Nanobody recognition of a DUF3107 domain-containing protein

The target is a DUF3107 domain-containing protein from Canibacter zhoujuaniae.

Target sequence: MEIRVGIRNNPSVISFESSESAAAIKDQLTSALNSGEKVVSLKDDKGREIVIVVEAITHIEIGADQPRKVGFIN

Starting nanobody, numbered sequentially along the chain: QVQLVESGGGSVQAGGSLRLSCAASGYVSLINTLGWFRQAPGKEREGVAALDTRDGSTYYADSVKGRFTVSLDNAKNTVYLQMNSLKPEDTALYYCAASVFNADDPLDPSEYEYWGQGTQVTVSA

Structure prediction before any mutation:
């Protein structure tokens, strides 16, 4: 499943594939947000670690089958 | 660290109006979807209205269409629910909820990670 993370002042997104469930990814992200941690670490489907600075995040999209799948122009 | 605080609940006679407010704080820029939910005694929590903060799309339960309006004041980080033509069946504890992720069904409570404490709305016949 695809994870996309928007970054402040950057028109490009961080994009990677994850083998974890959507629920597990949501739990990891919300735990970091709630605990006040400055970074969150996620793993892609090849075991690579993706480290994201929480304050830099502008939006988070999980999965490819979202109702708004028609191309986002922005 | 997303916190939601509801206000504006109360008692009103059928046909009356109330406006609920939900003030968001913390990582508010991450909020993708804001929703209003309600739970009557002995019933499951149900979706009432929702708003996508990125494109402004709004969603309503069939039971409230034409009577309720959800809106957002970005400058105040506050979402509102204007409730008109209230019926006794609208009596419930109303919750504000937020999601930092895409919601497939904005009226499904399982899509939301952050919840307020609720504000009571009572509509007497």
């Amino acid at each position: 499943m695809e994870i996309r993370v928007g970054i402040r002042n950057n028109p490009s997104v961080i994009s990677f594939e994850s083998s974890e469930s959507a629920a597990a990814i949501k739990d990891q992200l919300t735990s970091a947000l709630n605990s006040g941690e400055k970074v969150v670490s996620l793993k892609d489907d090849k075991g690579r670690e993706i480290v994201i600075v929480v304050e830099a995040i502008t939006h988070i999209e999980i999965g490819a089958d979202q109702p708004r799948k028609v191309g986002f122009i922005n | 660290q997303v916190q939601l605080v509801e206000s504006g609940g109360g008692s009103v006679q059928a046909g009356g109006s109330l406006r609920l407010s939900c003030a968001a704080s913390g990582y508010v820029s991450l909020i993708n979807t804001l929703g209003w939910f309600r739970q009557a005694p002995g019933k499951e929590r149900e979706g009432v209205a929702a708003l996508d903060t990125r494109d402004g799309s709004t969603y309503y339960a069939d039971s409230v269409k034409g009577r309720f309006t959800v809106s957002l004041d970005n400058a105040k980080n506050t979402v509102y629910l204007q409730m008109n033509s209230l019926k006794p069946e609208d009596t419930a504890l109303y919750y504000c909820a937020a999601s930092v992720f895409n919601a497939d069904d904005p009226l499904d409570p399982s899509e939301y990670e952050y919840w307020g404490q609720g504000t009571q709305v009572t509509v007497s016949a």

All structures and binding effects described here are computational predictions, not experimental measurements.

The first variant, S29T/N102Y, is predicted to bind worse than the starting design. It adds a methyl group in CDR1 and an aromatic ring in CDR3. Neither design has a reliable placement on the target, so contacts cannot explain the difference, and the starting design remains the current lead.

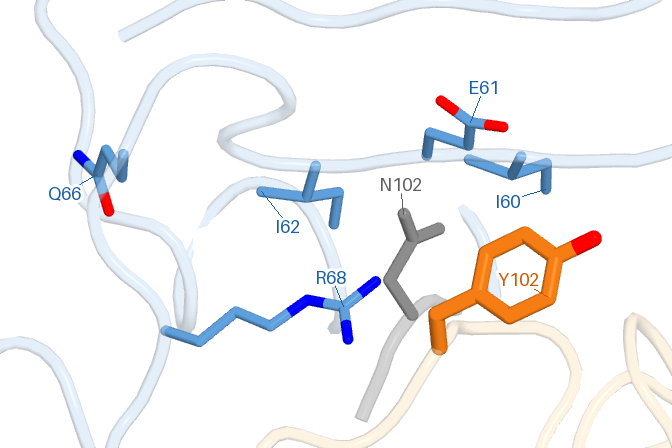
N102Y near target I60, E61, I62, Q66 and R68, with the old side chain gray, the new one orange and target residues blue. Only one of the repeated predictions is pictured each time, with dashes for its possible hydrogen bonds; some don't hold up in repeat predictions, and the text doesn't count them.

For L30M/F101P, the predicted effect is negative. CDR1 receives a more flexible side chain, while CDR3 trades an aromatic residue for a backbone-constraining proline. The binding mode is still uncertain, leaving the cause open.

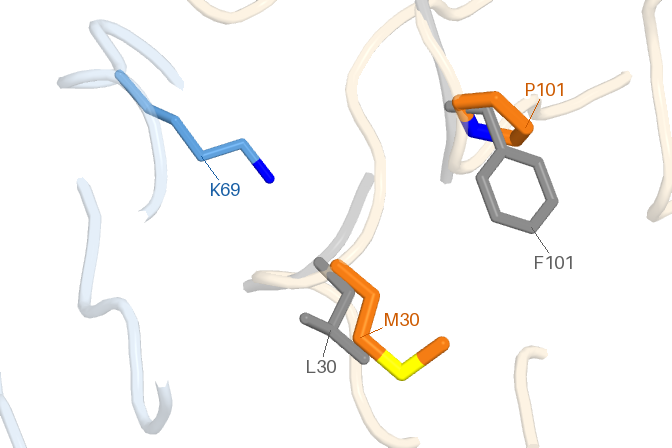
L30M/F101P with target K69, the earlier binder laid onto the variant's pose.

S29T/R54Y, which pairs the CDR1 threonine with a tyrosine in place of a CDR2 arginine, is predicted to be deleterious. Again there is no dependable complex to interpret, and neither edit is kept.

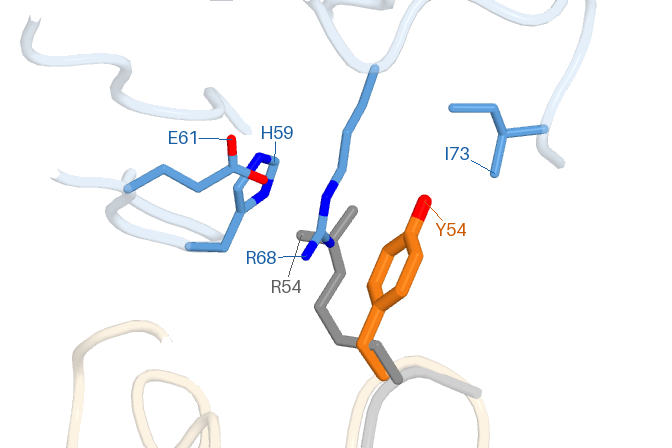
R54Y with target H59, E61, R68 and I73.

With N32Y alone, the modelled interface improves. The nanobody now takes up a defined position, in which its CDR1 residue Y32 packs against and hydrogen-bonds to E61 on a target strand. Tyrosine reaches farther than asparagine and offers both a broad ring and a hydrogen-bond donor, which plausibly suits a glutamate side chain. This variant becomes the current lead.

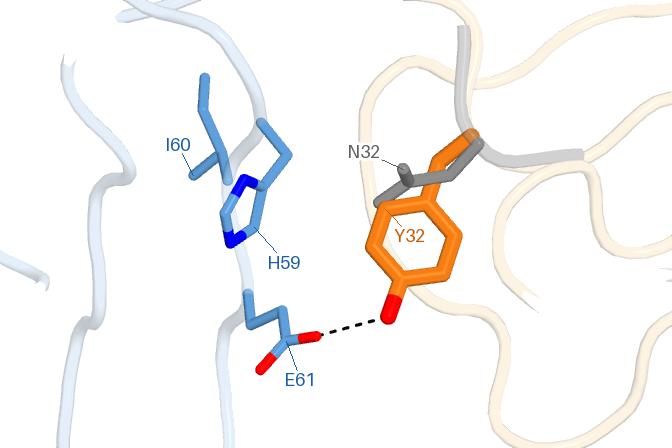
N32Y with target H59, I60 and E61.

Y32N/V100A is predicted to bind much worse than the current lead. Reverting position 32 gives up the tyrosine that engaged target E61, and alanine shortens the CDR3 valine that rested on target L33, a helix residue. The model no longer places the nanobody reliably. The reversion probably contributes, although the effect of alanine cannot be separated from it.

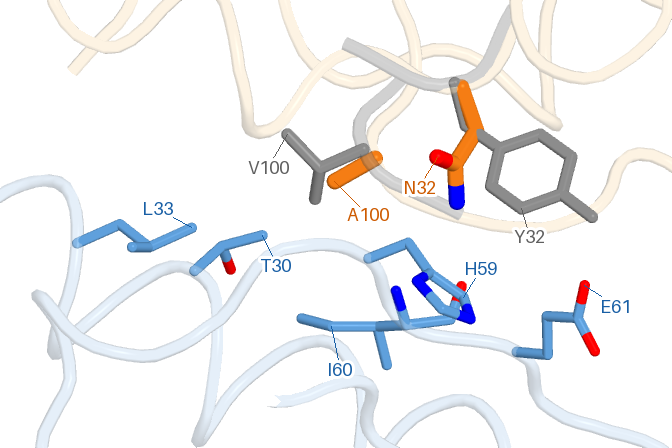
Y32N/V100A laid onto the earlier pose, with target T30, L33, H59, I60 and E61.

The predicted effect of L30I/V100I is positive. In CDR1, L30 packed against target L33, I57 and T58, whereas I30 keeps only I57. In CDR3, I100 preserves the valine's contact with target L33, while binder F101 loses its contact with target T30. The gain therefore does not come from touching more residues. A closer fit of the branched hydrocarbon side chains is possible, but the contacts do not establish it. Both edits pass into the current lead.

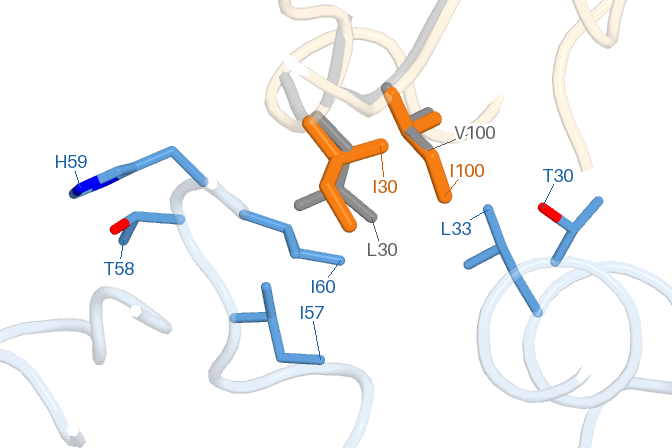
L30I/V100I with target T30, L33, I57, T58, H59 and I60.

Y32E is predicted to be strongly deleterious. In the current lead, Y32 lies along target H59, I60 and E61 and hydrogen-bonds to E61; with glutamate, no credible binding mode remains. The edit removes the ring and would bring a negative charge close to another carboxylate, so both lost packing and repulsion are likely causes.

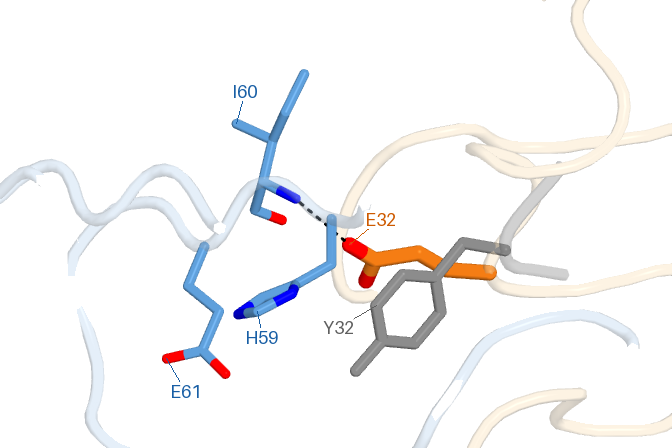
Y32E with target H59, I60 and E61.

Y27F/Y59L is predicted to bind better. Binder Y27, in CDR1, packed against target L33 and E55. F27 retains L33 and exchanges E55 for V54, and binder I30 gains contact with L33 too. Dropping the hydroxyl plausibly suits these hydrocarbon neighbors. Binder position 59, in CDR2, has no persistent target contact as either tyrosine or leucine, though an indirect contribution cannot be excluded. The current lead takes both edits.

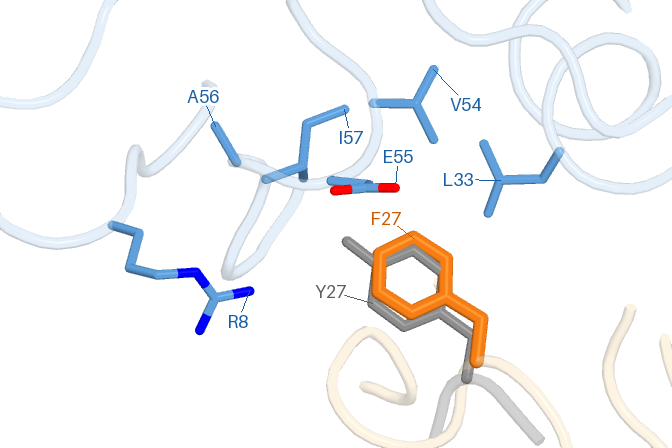
Y27F with target R8, L33, V54, E55, A56 and I57.

With I100E/F101N, the modelled interface deteriorates sharply. In the current lead, I100 touches target L33, and F101 packs between K26 and L29 of the target helix and I60 and I62 of the strand. Their charged and polar replacements leave the nanobody without a settled position, probably because such groups are costly to bury against a largely nonpolar surface.

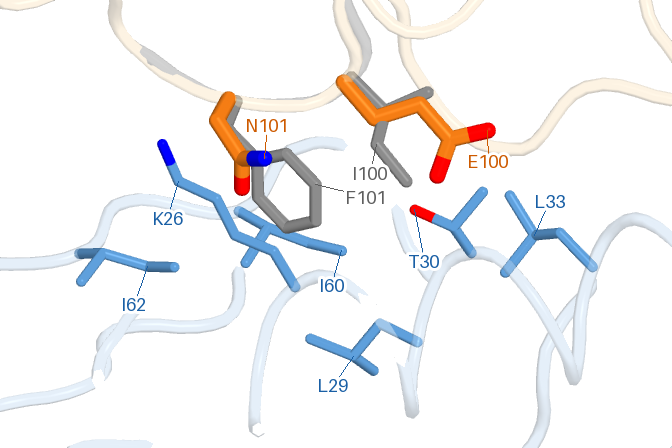
I100E/F101N laid onto the earlier pose, with target K26, L29, T30, L33, I60 and I62.

F101Y/Y114Q has a large negative predicted effect. One edit adds a hydroxyl to the ring held between the target's helix and strand. The other removes the CDR3 tyrosine that packed against and hydrogen-bonded to target N34. Glutamine can form hydrogen bonds but lacks the flat ring surface. The resulting complex is too uncertain to show which edit matters more.

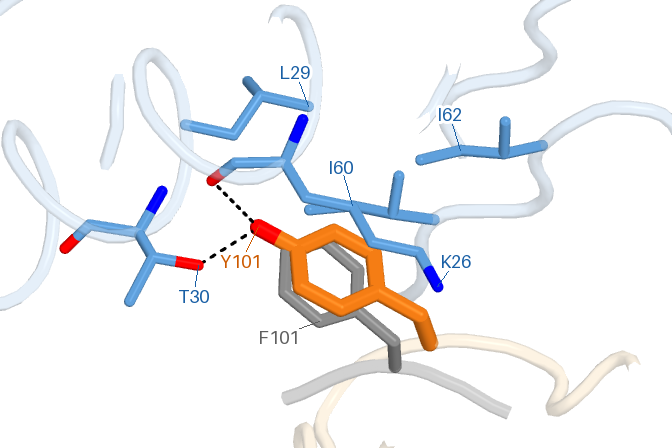
F101Y with target K26, L29, T30, I60 and I62.

R54G/F101Y is predicted to bind far worse. Here a binding mode survives, but it shifts. Y101 keeps the phenylalanine's packing partners and adds hydrogen bonds to target T30 and the backbone of K26 and T30. Binder R54 had packed against and hydrogen-bonded to target H59; G54 instead makes a backbone hydrogen bond with target V70. Binder I31 and L34 pick up target F72, and binder Y32 gains target R68 but leaves H59 and I60. I100 also loses target L33. The new contacts apparently fail to compensate for the established ones, though neither edit is tested alone.

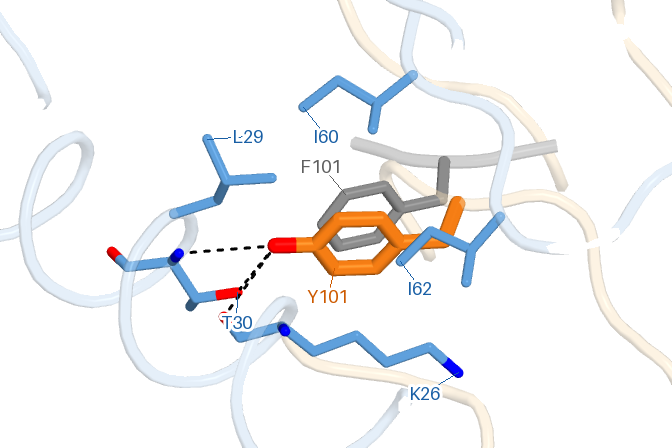
F101Y with target K26, L29, T30, I60 and I62.

S29R/F101G is predicted to be highly deleterious. Binder S29 only grazed target R8 and T58, and arginine would put a bulky positive group near R8. Glycine removes the whole F101 side chain from between the helix and strand. Either change could explain why the nanobody no longer docks convincingly.

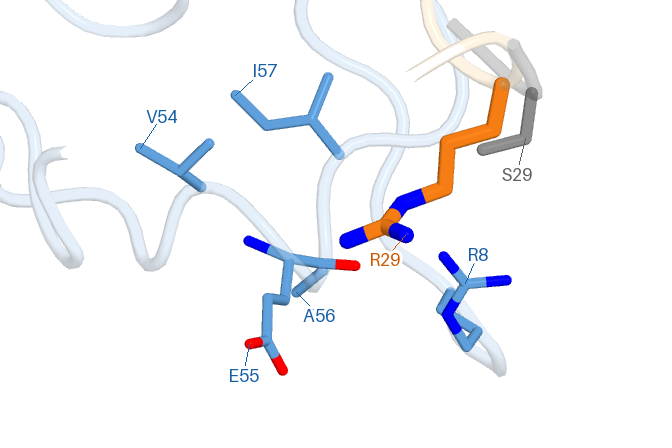
S29R laid onto the earlier pose, with target R8, V54, E55, A56 and I57.

The modelled interface deteriorates greatly with E113P. This CDR3 glutamate packed against target T30, which proline only brushes. Binder I30 gains target T58, but I100 loses target L33. Because the effect reaches beyond the edited residue, proline may be altering the loop conformation that presents I100.

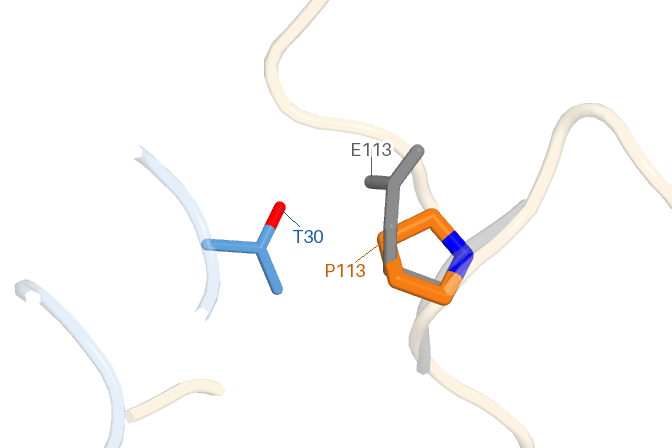
E113P with target T30.

For I30L/Y32K, the predicted effect is strongly negative. Leucine adds target T58 to the contacts with L33 and I57. Lysine might seem a natural partner for target E61, yet it hydrogen-bonds to the I60 backbone and gives up the tyrosine's packing and its bond to E61. Elsewhere, binder Q1, T33 and F101 gain contacts with target L33, F72 and T30, respectively. However, I100 leaves target L33, N102 stops packing on target E61, and binder E111 loses its salt bridge to target K26. Since an earlier lead accommodated leucine at position 30, lysine is the likelier main cause.

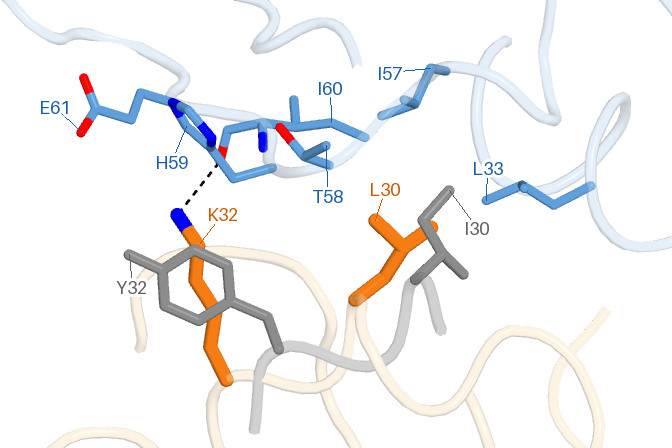
I30L/Y32K with target L33, I57, T58, H59, I60 and E61.

I100K/N102F is predicted to bind much worse. Lysine introduces a charge where isoleucine met target L33. Phenylalanine replaces an asparagine that packed on target E61 and hydrogen-bonded to the I62 backbone, and its side chain cannot make such a bond. Both mismatches may contribute to the absence of a well-defined complex.

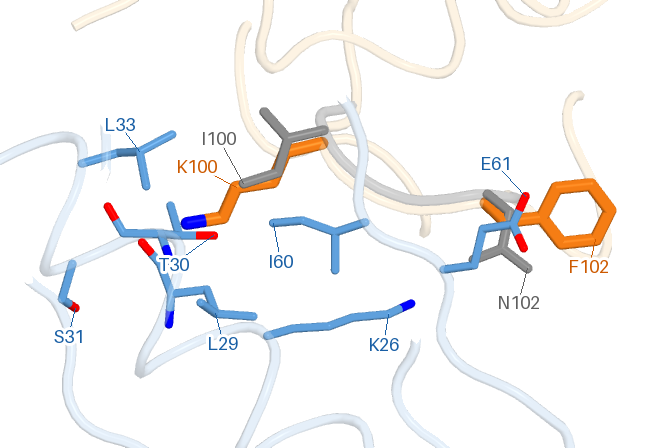
I100K/N102F laid onto the earlier pose, with target K26, L29, T30, S31, L33, I60 and E61.

F27N/E113Y is predicted to be severely deleterious. A small polar amide replaces the ring that covered target L33 and V54, and a bulky ring replaces the glutamate beside target T30. The binding mode becomes unresolved, so lost hydrophobic packing and crowding are both only possible explanations.

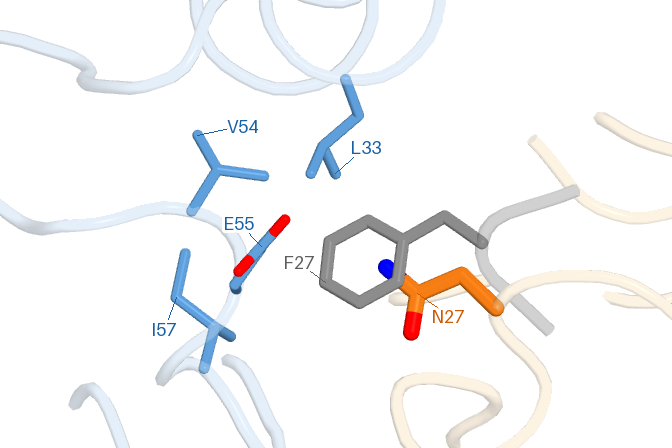
F27N with target L33, V54, E55 and I57.

I100N on its own has a large negative predicted effect. Asparagine is close to isoleucine in size but presents a polar amide toward target L33, and the nanobody loses its defined placement. This isolated edit supports the inference that position 100 needs a nonpolar side chain, in keeping with the earlier glutamate and lysine variants.

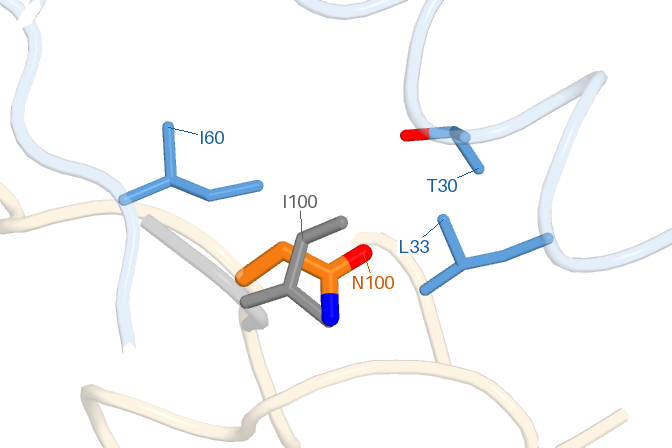
I100N laid onto the earlier pose, with target T30, L33 and I60.

The best design overall carries Y27F/L30I/N32Y/Y59L/V100I. It is predicted to bind far better than the starting nanobody, although confidence in its modelled interface is only moderate.

Final sequence: QVQLVESGGGSVQAGGSLRLSCAASGFVSIIYTLGWFRQAPGKEREGVAALDTRDGSTLYADSVKGRFTVSLDNAKNTVYLQMNSLKPEDTALYYCAASIFNADDPLDPSEYEYWGQGTQVTVSA

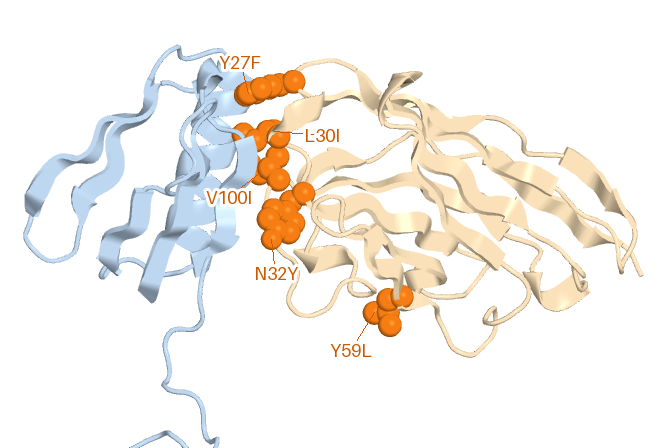
The final complex, with the target pale blue, the binder pale orange and side chains that differ from the start as orange spheres.

For this target, the predictions favor hydrophobic coverage of the helix and neighboring strand. Binder F27, I30 and I100 gather around target L33, with F27 extending to V54 and I30 to I57, while F101 fits among target K26, L29, I60 and I62. Along the strand they favor tyrosine at binder position 32, combining ring packing with a hydrogen bond to target E61. Single edits give the clearest support to Y32, I100 and E113, the last resting against target T30.

Polar contacts complete the modelled interface: binder R54 with target H59, N102 with the target I62 backbone, E111 with target K26, and Y114 and the Q1 backbone with target N34. Their individual contributions are untested. The predictions disfavor polar or charged residues at binder position 100, a charged or small replacement for Y32, and proline at 113. Every variant replacing F101 is also predicted to bind worse, though each carries a second edit. Preserving the packing around target L33 and along H59 to E61 appears to matter more than adding hydrogen bonds elsewhere.